Q: Which surface of the target does this nanobody cover? The target is a TIGR01244 family phosphatase.

Target sequence: MDVKPLDDRLSVMAQPTEEDLERLAQQGYRTVISNRPRGEEDAQPDPERLKTKAEALGMCWKEIPVKPREYSQQDIDAFARALDDAPSPVVGFCRTGMRVTHLWALSKAPHWPLSELQASAEAAGYDLGPLREDLARQQA

Starting nanobody: QLQLVESGGGLVQAGGSLRLSCTASGSVVRMGWFRQGPGKEREFVAYILVLFDATYYADSVKGRFTISRDNAKNTLYLQMNSLKSEDTAVYYCAAIVSPRSDDYVWGKGTRVTVSS

The two are predicted to dock like this:
């Protein structure tokens, strides 16, 4: 299980298992956000089982499903609101963590310099280069 | 009001080392270093997310600078190794006091000059 902080409240990871959810709860995470659409792959862990497991462990479960590189303003705003409202610390996931990191960066762009967003994303293992224009648009 | 007091700046030869310190007067959720070189904009150097004990670095300083924090003393350190002339700047300690804030509180800065 590889969990990487992005900011003071949010960490990112790839698709968790049920065992990973137990470890996340033990580490003190209070909210799990999925950016992964249900049924994206045949081998995808059952989202309903993961939701039930997370809630049984006392964590909040939220879903904001997005396709890679297809982030509407509604998706960005929903992600920002989820972070503002959710019990912290929060862990987000999709298949690889890329979509979480992208939505996070887009949601933070009005308030954070690009260099800090890039440093956090790179430290977590994600490239914001493809979003450079989109990030600039959020800052305008 | 949170106060940040930097120290450790000075004159150093290229290839040399310096250690900067910054003491915060109260609780913080993030502490870091920024710098402003002659005629340049202030730029991010490094910071620590206190909750996660996670560190982040600008590309220009990776592998040469190490940020650390002594929680008991509420003191942030920046170990600067393999210094280059382009590292010459005023270095500012910065902190965020609340997880919901994006606004840094700034120290007065400490000057680092790297001579060739």
């Amino acid at each position: 299980m590889d969990v990487k902080p992005l900011d003071d409240r949010l960490s990112v990871m790839a698709q968790p298992t049920e065992e990973d959810l137990e470890r996340l709860a033990q580490q003190g995470y209070r909210t799990v956000i999925s950016n992964r659409p249900r049924g994206e792959e045949d081998a995808q862990p059952d989202p309903e089982r993961l939701k039930t497991k997370a809630e049984a462990l006392g964590m909040c479960w939220k879903e904001i499903p997005v396709k890679p590189r297809e982030y509407s303003q509604q998706d960005i705003d929903a992600f920002a609101r989820a972070l503002d409202d959710a019990p912290s610390p929060v862990v987000g996931f999709c298949r690889t963590g890329m979509r979480v990191t992208h939505l996070w960066a887009l949601s933070k762009a009005p308030h954070w310099p690009l260099s800090e967003l890039q440093a956090s994303a790179e430290a977590a293992g994600y490239d914001l280069g493809p979003l450079r224009e989109d990030l600039a648009r959020q800052q305008a | 009001q949170l106060q940040l007091v930097e120290s450790g700046g000075g004159l150093v030869q290229a290839g040399g080392s310096l250690r900067l310190s910054c003491t915060a007067s109260g609780s913080v959720v993030r502490m870091g270093w920024f710098r402003q070189g002659p005629g340049k904009e202030r730029e991010f150097v490094a910071y620590i997310l206190v909750l996660f004990d996670a560190t982040y670095y600008a590309d220009s300083v990776k592998g040469r600078f190490t940020i650390s924090r002594d929680n008991a003393k509420n003191t942030l350190y920046l170990q600067m190794n393999s210094l280059k002339s382009e590292d010459t700047a005023v270095y500012y300690c910065a902190a965020i006091v609340s997880p919901r804030s994006d606004d840094y509180v700034w120290g007065k800065g400490t000057r680092v000059t790297v001579s060739s």

A: It covers loops near the N-terminus and neighbouring stretches of loop and helix. Binder R30 forms salt bridges with target D8 and E116, while binder F34, F44, Y47 and Y104 gather around that same glutamate. Numbering runs sequentially along each chain, without an antibody scheme. All structures and binding outcomes here are computed, not measured.

Q: What does R30->N do in the binder?

A: It is predicted to weaken binding greatly. The arginine lies against target W112 while pairing with D8 and E116. Asparagine is shorter and neutral, so it probably cannot span these acids, and the variant has no reliable placement on the target. R30 stays.

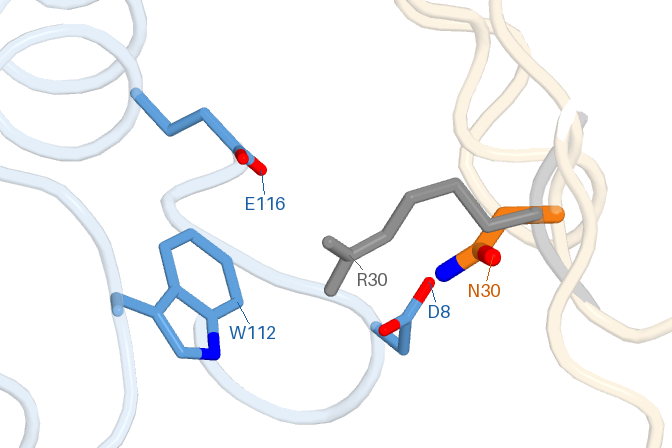
R30->N is laid onto the earlier pose near target D8, W112 and E116, with the old side chain gray, the new one orange and target residues blue. Each close-up shows one of several predicted models, with close polar atoms joined by dashes; some don't hold up in repeat predictions, and the text doesn't count them.

Q: And Y104->G?

A: This variant ranks far worse than the start. The tyrosine rests on target E116 and hydrogen bonds to it. Glycine has no side chain to do either and may also loosen the binder's loop, though no dependable pose emerges to show this. The edit is dropped.

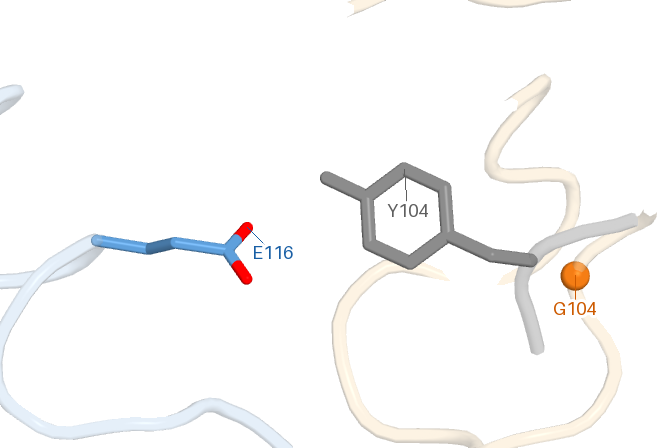
Y104->G is laid onto the earlier pose beside target E116.

Q: What about L51->R with D102->Y?

A: Predicted affinity is higher, making this the best design so far. Binder R51 keeps the leucine's contact with target P89 and adds hydrogen bonds to S88 and the D8 backbone. Binder Y102 still touches target H111 and W112, but trades the aspartate's hydrogen bond to W112 for packing and a hydrogen bond with K108.

Elsewhere, binder Y56 gains target A119, binder R30 loses its salt bridge to D8, and binder F52 leaves R9 and Y29. The longer reach of the new side chains may outweigh those losses, but neither edit can be credited alone.

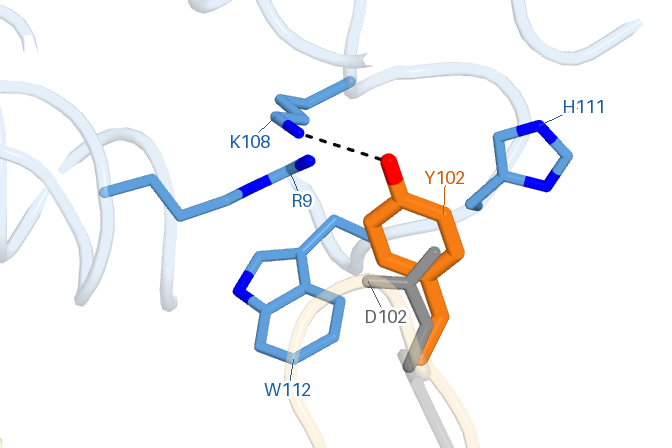
D102->Y is shown with target R9, K108, H111 and W112.

Q: How does R100->S fare on that design?

A: Predicted binding is reduced, so the variant is set aside. Binder R100 sits close to the like charge of target R9, but it also touches target D84 and hydrogen bonds to its backbone. Serine makes no lasting contact here, so losing D84 seems to cost more than easing the repulsion returns.

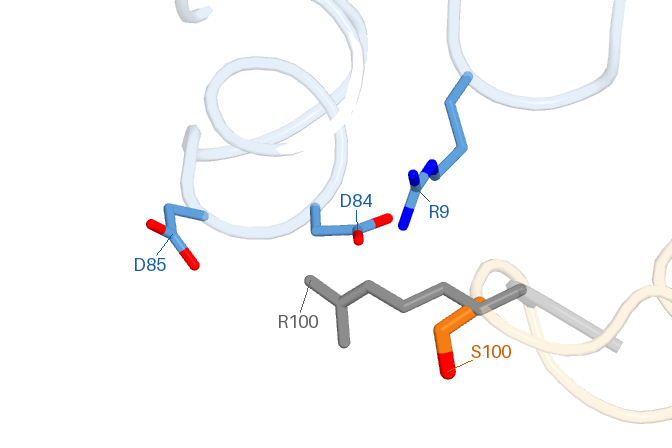
R100->S is shown with target R9, D84 and D85.

Q: What if M31->Q, Y56->I and R100->S come together?

A: The combination ranks better and becomes the best design so far. Binder position 31 has no steady target contact before or after. Binder I56 stays against target A119 and S120, giving up the tyrosine's contact with A123 and hydrogen bond to the P5 backbone. The serine again lets go of target D84. Meanwhile, binder R30 regains its salt bridge to target D8, and binder F52 returns to target Y29.

Since R100->S alone ranks worse, the gain presumably comes from one or both of the other edits, or from how the three interact.

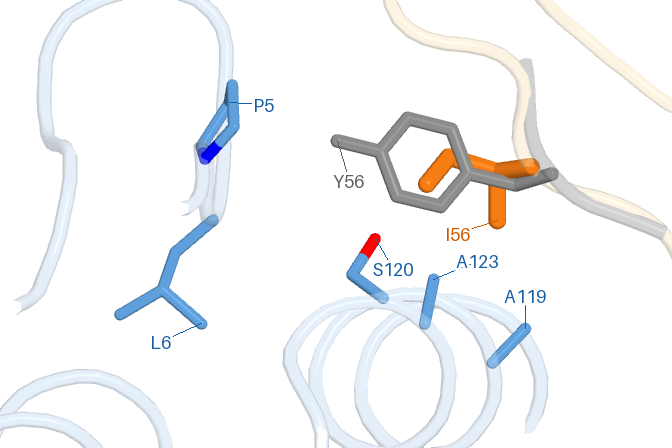
Y56->I is shown with target P5, L6, A119, S120 and A123.

Q: What happens with I96->S?

A: It is predicted to strengthen binding and is carried forward. The isoleucine touches target W112, whereas serine makes no stable contact. However, binder S100 now hydrogen bonds to target D7 and, through its own backbone, to D8, which binder L49 also reaches.

A smaller residue may let the binder's loop settle differently against the target. That apparently outweighs losing binder R30's salt bridge to target E116, binder Y47's hydrogen bond to target S120 and binder Y102's contact with target H111.

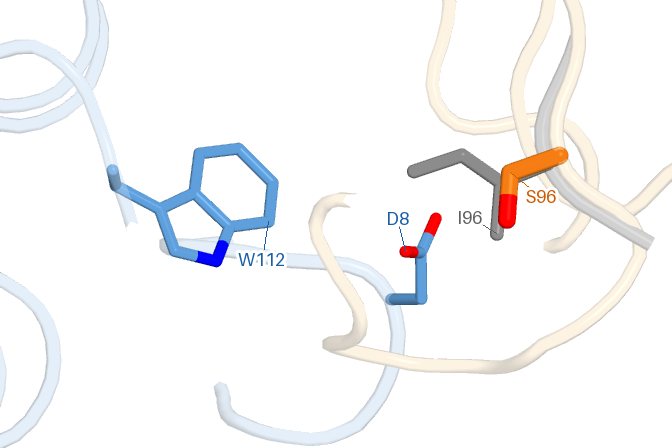
I96->S is shown with target D8 and W112.

Q: And L49->Y?

A: Predicted binding is essentially unchanged, so L49 stays. Tyrosine keeps the leucine's contacts with target D7 and D8, reaches L6, and hydrogen bonds to the L6 backbone and S120. The contacts do not explain why these additions bring no gain.

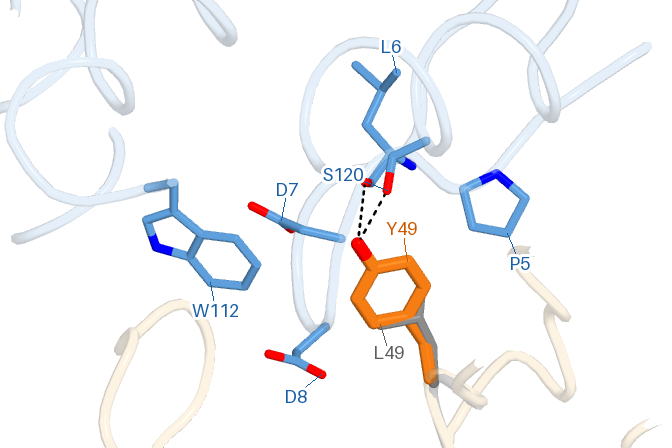
L49->Y is shown with target P5, L6, D7, D8, W112 and S120.

Q: How about V97->T, S100->Y and Y102->D?

A: Predicted affinity is lower, and none is kept. Binder position 97 has no steady contact either way. Binder S100 hydrogen bonds to target D7 and, through its backbone, to D8, K108 and W112, while tyrosine there retains only the contact with R9.

Binder Y102 by now lies along target W112, P113 and E116, hydrogen bonding to the glutamate. Aspartate instead forms a salt bridge with K108, touches H111 and hydrogen bonds to W112. Losing the serine's network is a plausible cost, but the edits are not separated.

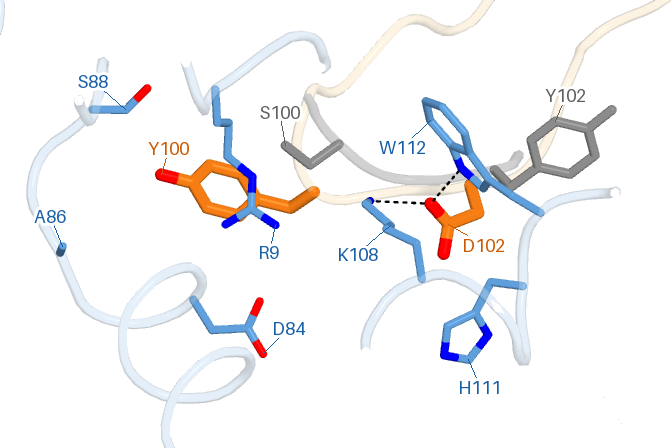
S100->Y and Y102->D are shown with the old binder laid onto the new pose, near target R9, K108, H111 and W112.

Q: What do L49->R and Y104->K do?

A: Together they are predicted to weaken binding sharply, and both are dropped. In the best design so far, binder L49 rests on target D7 and D8, and binder Y104 only grazes E116. Positive charges might seem suited to these acids, yet no trustworthy pose results, leaving the cause unclear.

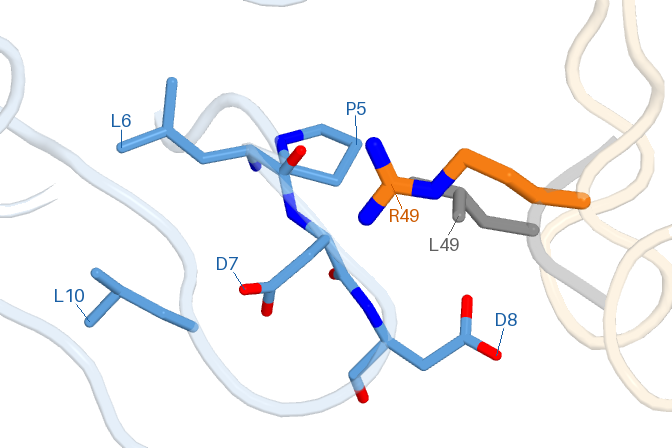
L49->R is shown with target P5, L6, D7, D8 and L10.

Q: And Y102->R with Y104->W?

A: That pair ranks far worse than the best design so far. Binder R102 keeps target W112 and replaces the hydrogen bond to E116 with a salt bridge, but loses P113. Binder W104 finds no steady contact. Contacts also disappear between binder R30 and target W112, binder F34 and target E116, and binder S100 and target D7. This suggests a wider disturbance that either edit could cause. Both tyrosines stay.

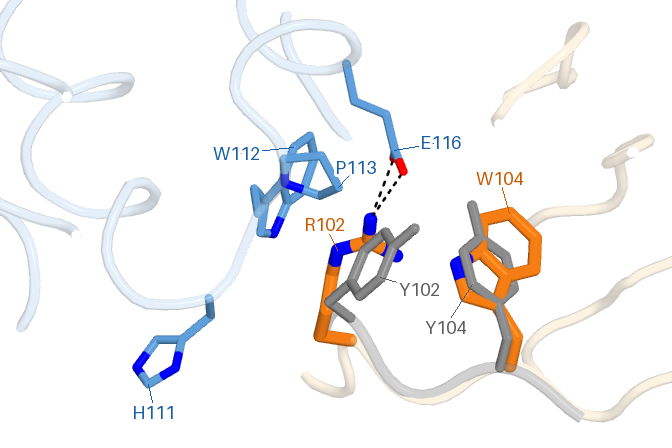
Y102->R and Y104->W are shown with target H111, W112, P113 and E116.

Q: What about L49->I with S100->A?

A: The variant ranks about the same and is not adopted. Isoleucine covers target D7 and D8 as leucine does. Alanine keeps the backbone hydrogen bond to target D8 and the contact with R9, but loses the bonds to D7, K108 and W112. Those bonds may be dispensable, unless something compensates, such as binder R51's renewed bond to the D8 backbone.

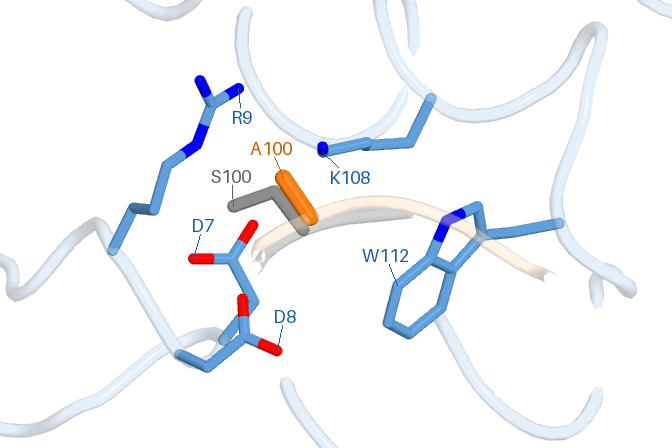
S100->A is shown with target D7, D8, R9, K108 and W112.

Q: How do Y47->H and Y102->L fare?

A: They reduce predicted binding, so neither is retained. Binder H47 keeps the contact with target E116, adds a hydrogen bond to it and reaches W112. Binder L102 touches only target H111, giving up the tyrosine's hold on W112, P113 and E116. Binder L49, A54 and I56 also lose contacts. The missing ring at 102 may matter, though the histidine could contribute too.

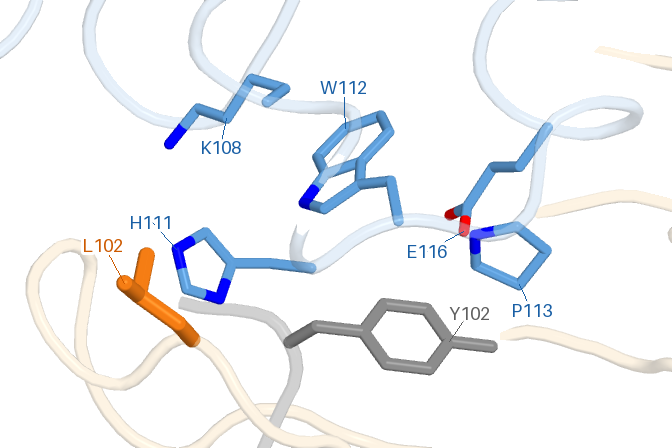
Y102->L is shown with target K108, H111, W112, P113 and E116.

Q: What does R51->G do?

A: Predicted affinity is much lower, and R51 stays. The arginine leans on target P89, while the glycine variant cannot be placed with confidence. Removing the side chain probably costs that packing and may make the binder's loop too flexible.

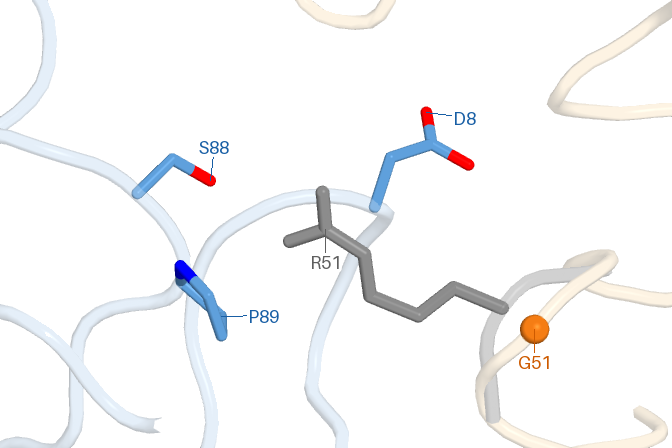
R51->G is laid onto the earlier pose near target D8, S88 and P89.

Q: And F52->L, S100->N and Y102->I together?

A: This variant ranks far worse and is discarded. It replaces the binder ring that meets target P5, D8, Y29 and P89, the serine bonded to target D7, and the ring along target W112, P113 and E116. Aliphatic side chains may cover those surfaces poorly, but without a reliable pose or separate edits, the cause remains uncertain.

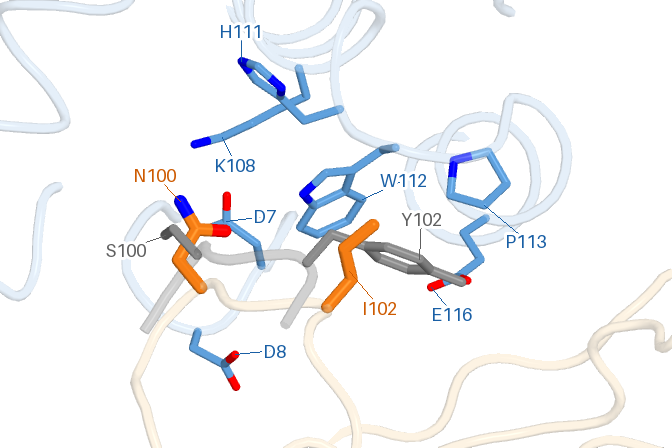
S100->N and Y102->I are shown with target D7, D8, K108, H111, W112, P113 and E116.

Q: What about R51->F?

A: Predicted affinity is about level, and R51 is retained. Phenylalanine sits against target P89 as arginine does. Taken with the glycine result, this suggests that the position needs bulk against the proline more than it needs positive charge.

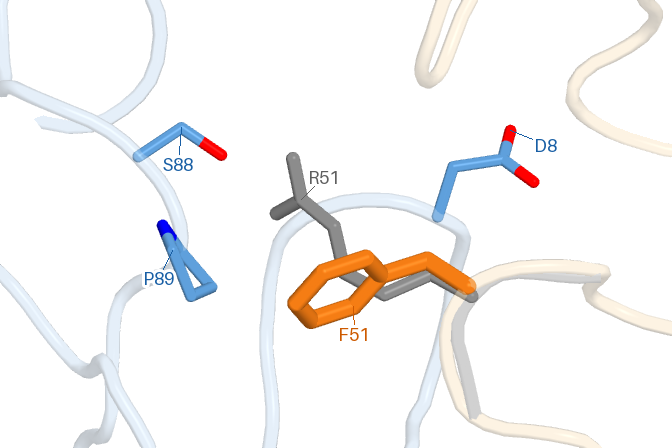
R51->F is shown with target D8, S88 and P89.

Q: Which design ranks best overall?

A: The one carrying M31->Q, L51->R, Y56->I, I96->S, R100->S and D102->Y. It ranks far better than the start, and its interface is predicted with confidence.

Its sequence is: QLQLVESGGGLVQAGGSLRLSCTASGSVVRQGWFRQGPGKEREFVAYILVRFDATIYADSVKGRFTISRDNAKNTLYLQMNSLKSEDTAVYYCAASVSPSSYDYVWGKGTRVTVSS

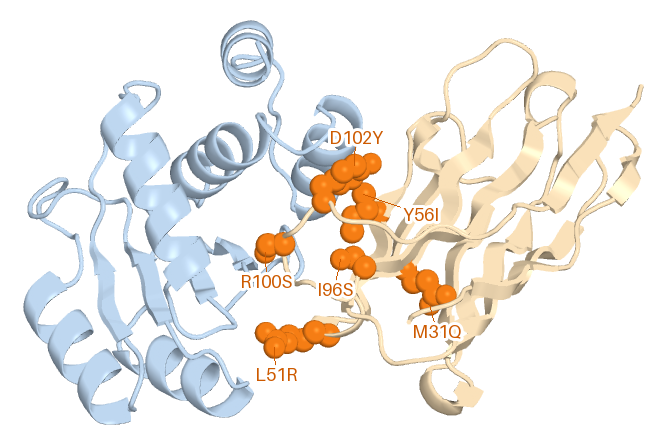
The whole final complex is shown with the target pale blue, the binder pale orange and side chains that differ from the start as orange spheres.

Q: What does this target want from a binder?

A: The predictions favor arginine at binder position 30, reaching target D8 and W112, and a bulky side chain at 51 against target P89. They favor keeping binder Y104, although its final contact with target E116 is slight. Binder F52 against target P5, Y29 and P89, and binder Y102 along target W112, P113 and E116, also appear preferred, though that evidence comes from combined edits.

Serine is favored over isoleucine at binder position 96. With it in place, a small serine or alanine at 100 seems to suit the target loop around D8 and R9. Binder position 49 tolerates leucine, isoleucine or tyrosine. Binder F34, F44, Y47 and I56 cover the target helix from E116 to S120, but their individual preferences are not established.

The predictions disfavor asparagine at binder position 30, glycine at 51 or 104, and the combinations that bring positive charge to 49, 102 or 104. On this surface, an extra salt bridge or hydrogen bond does not by itself ensure higher predicted affinity.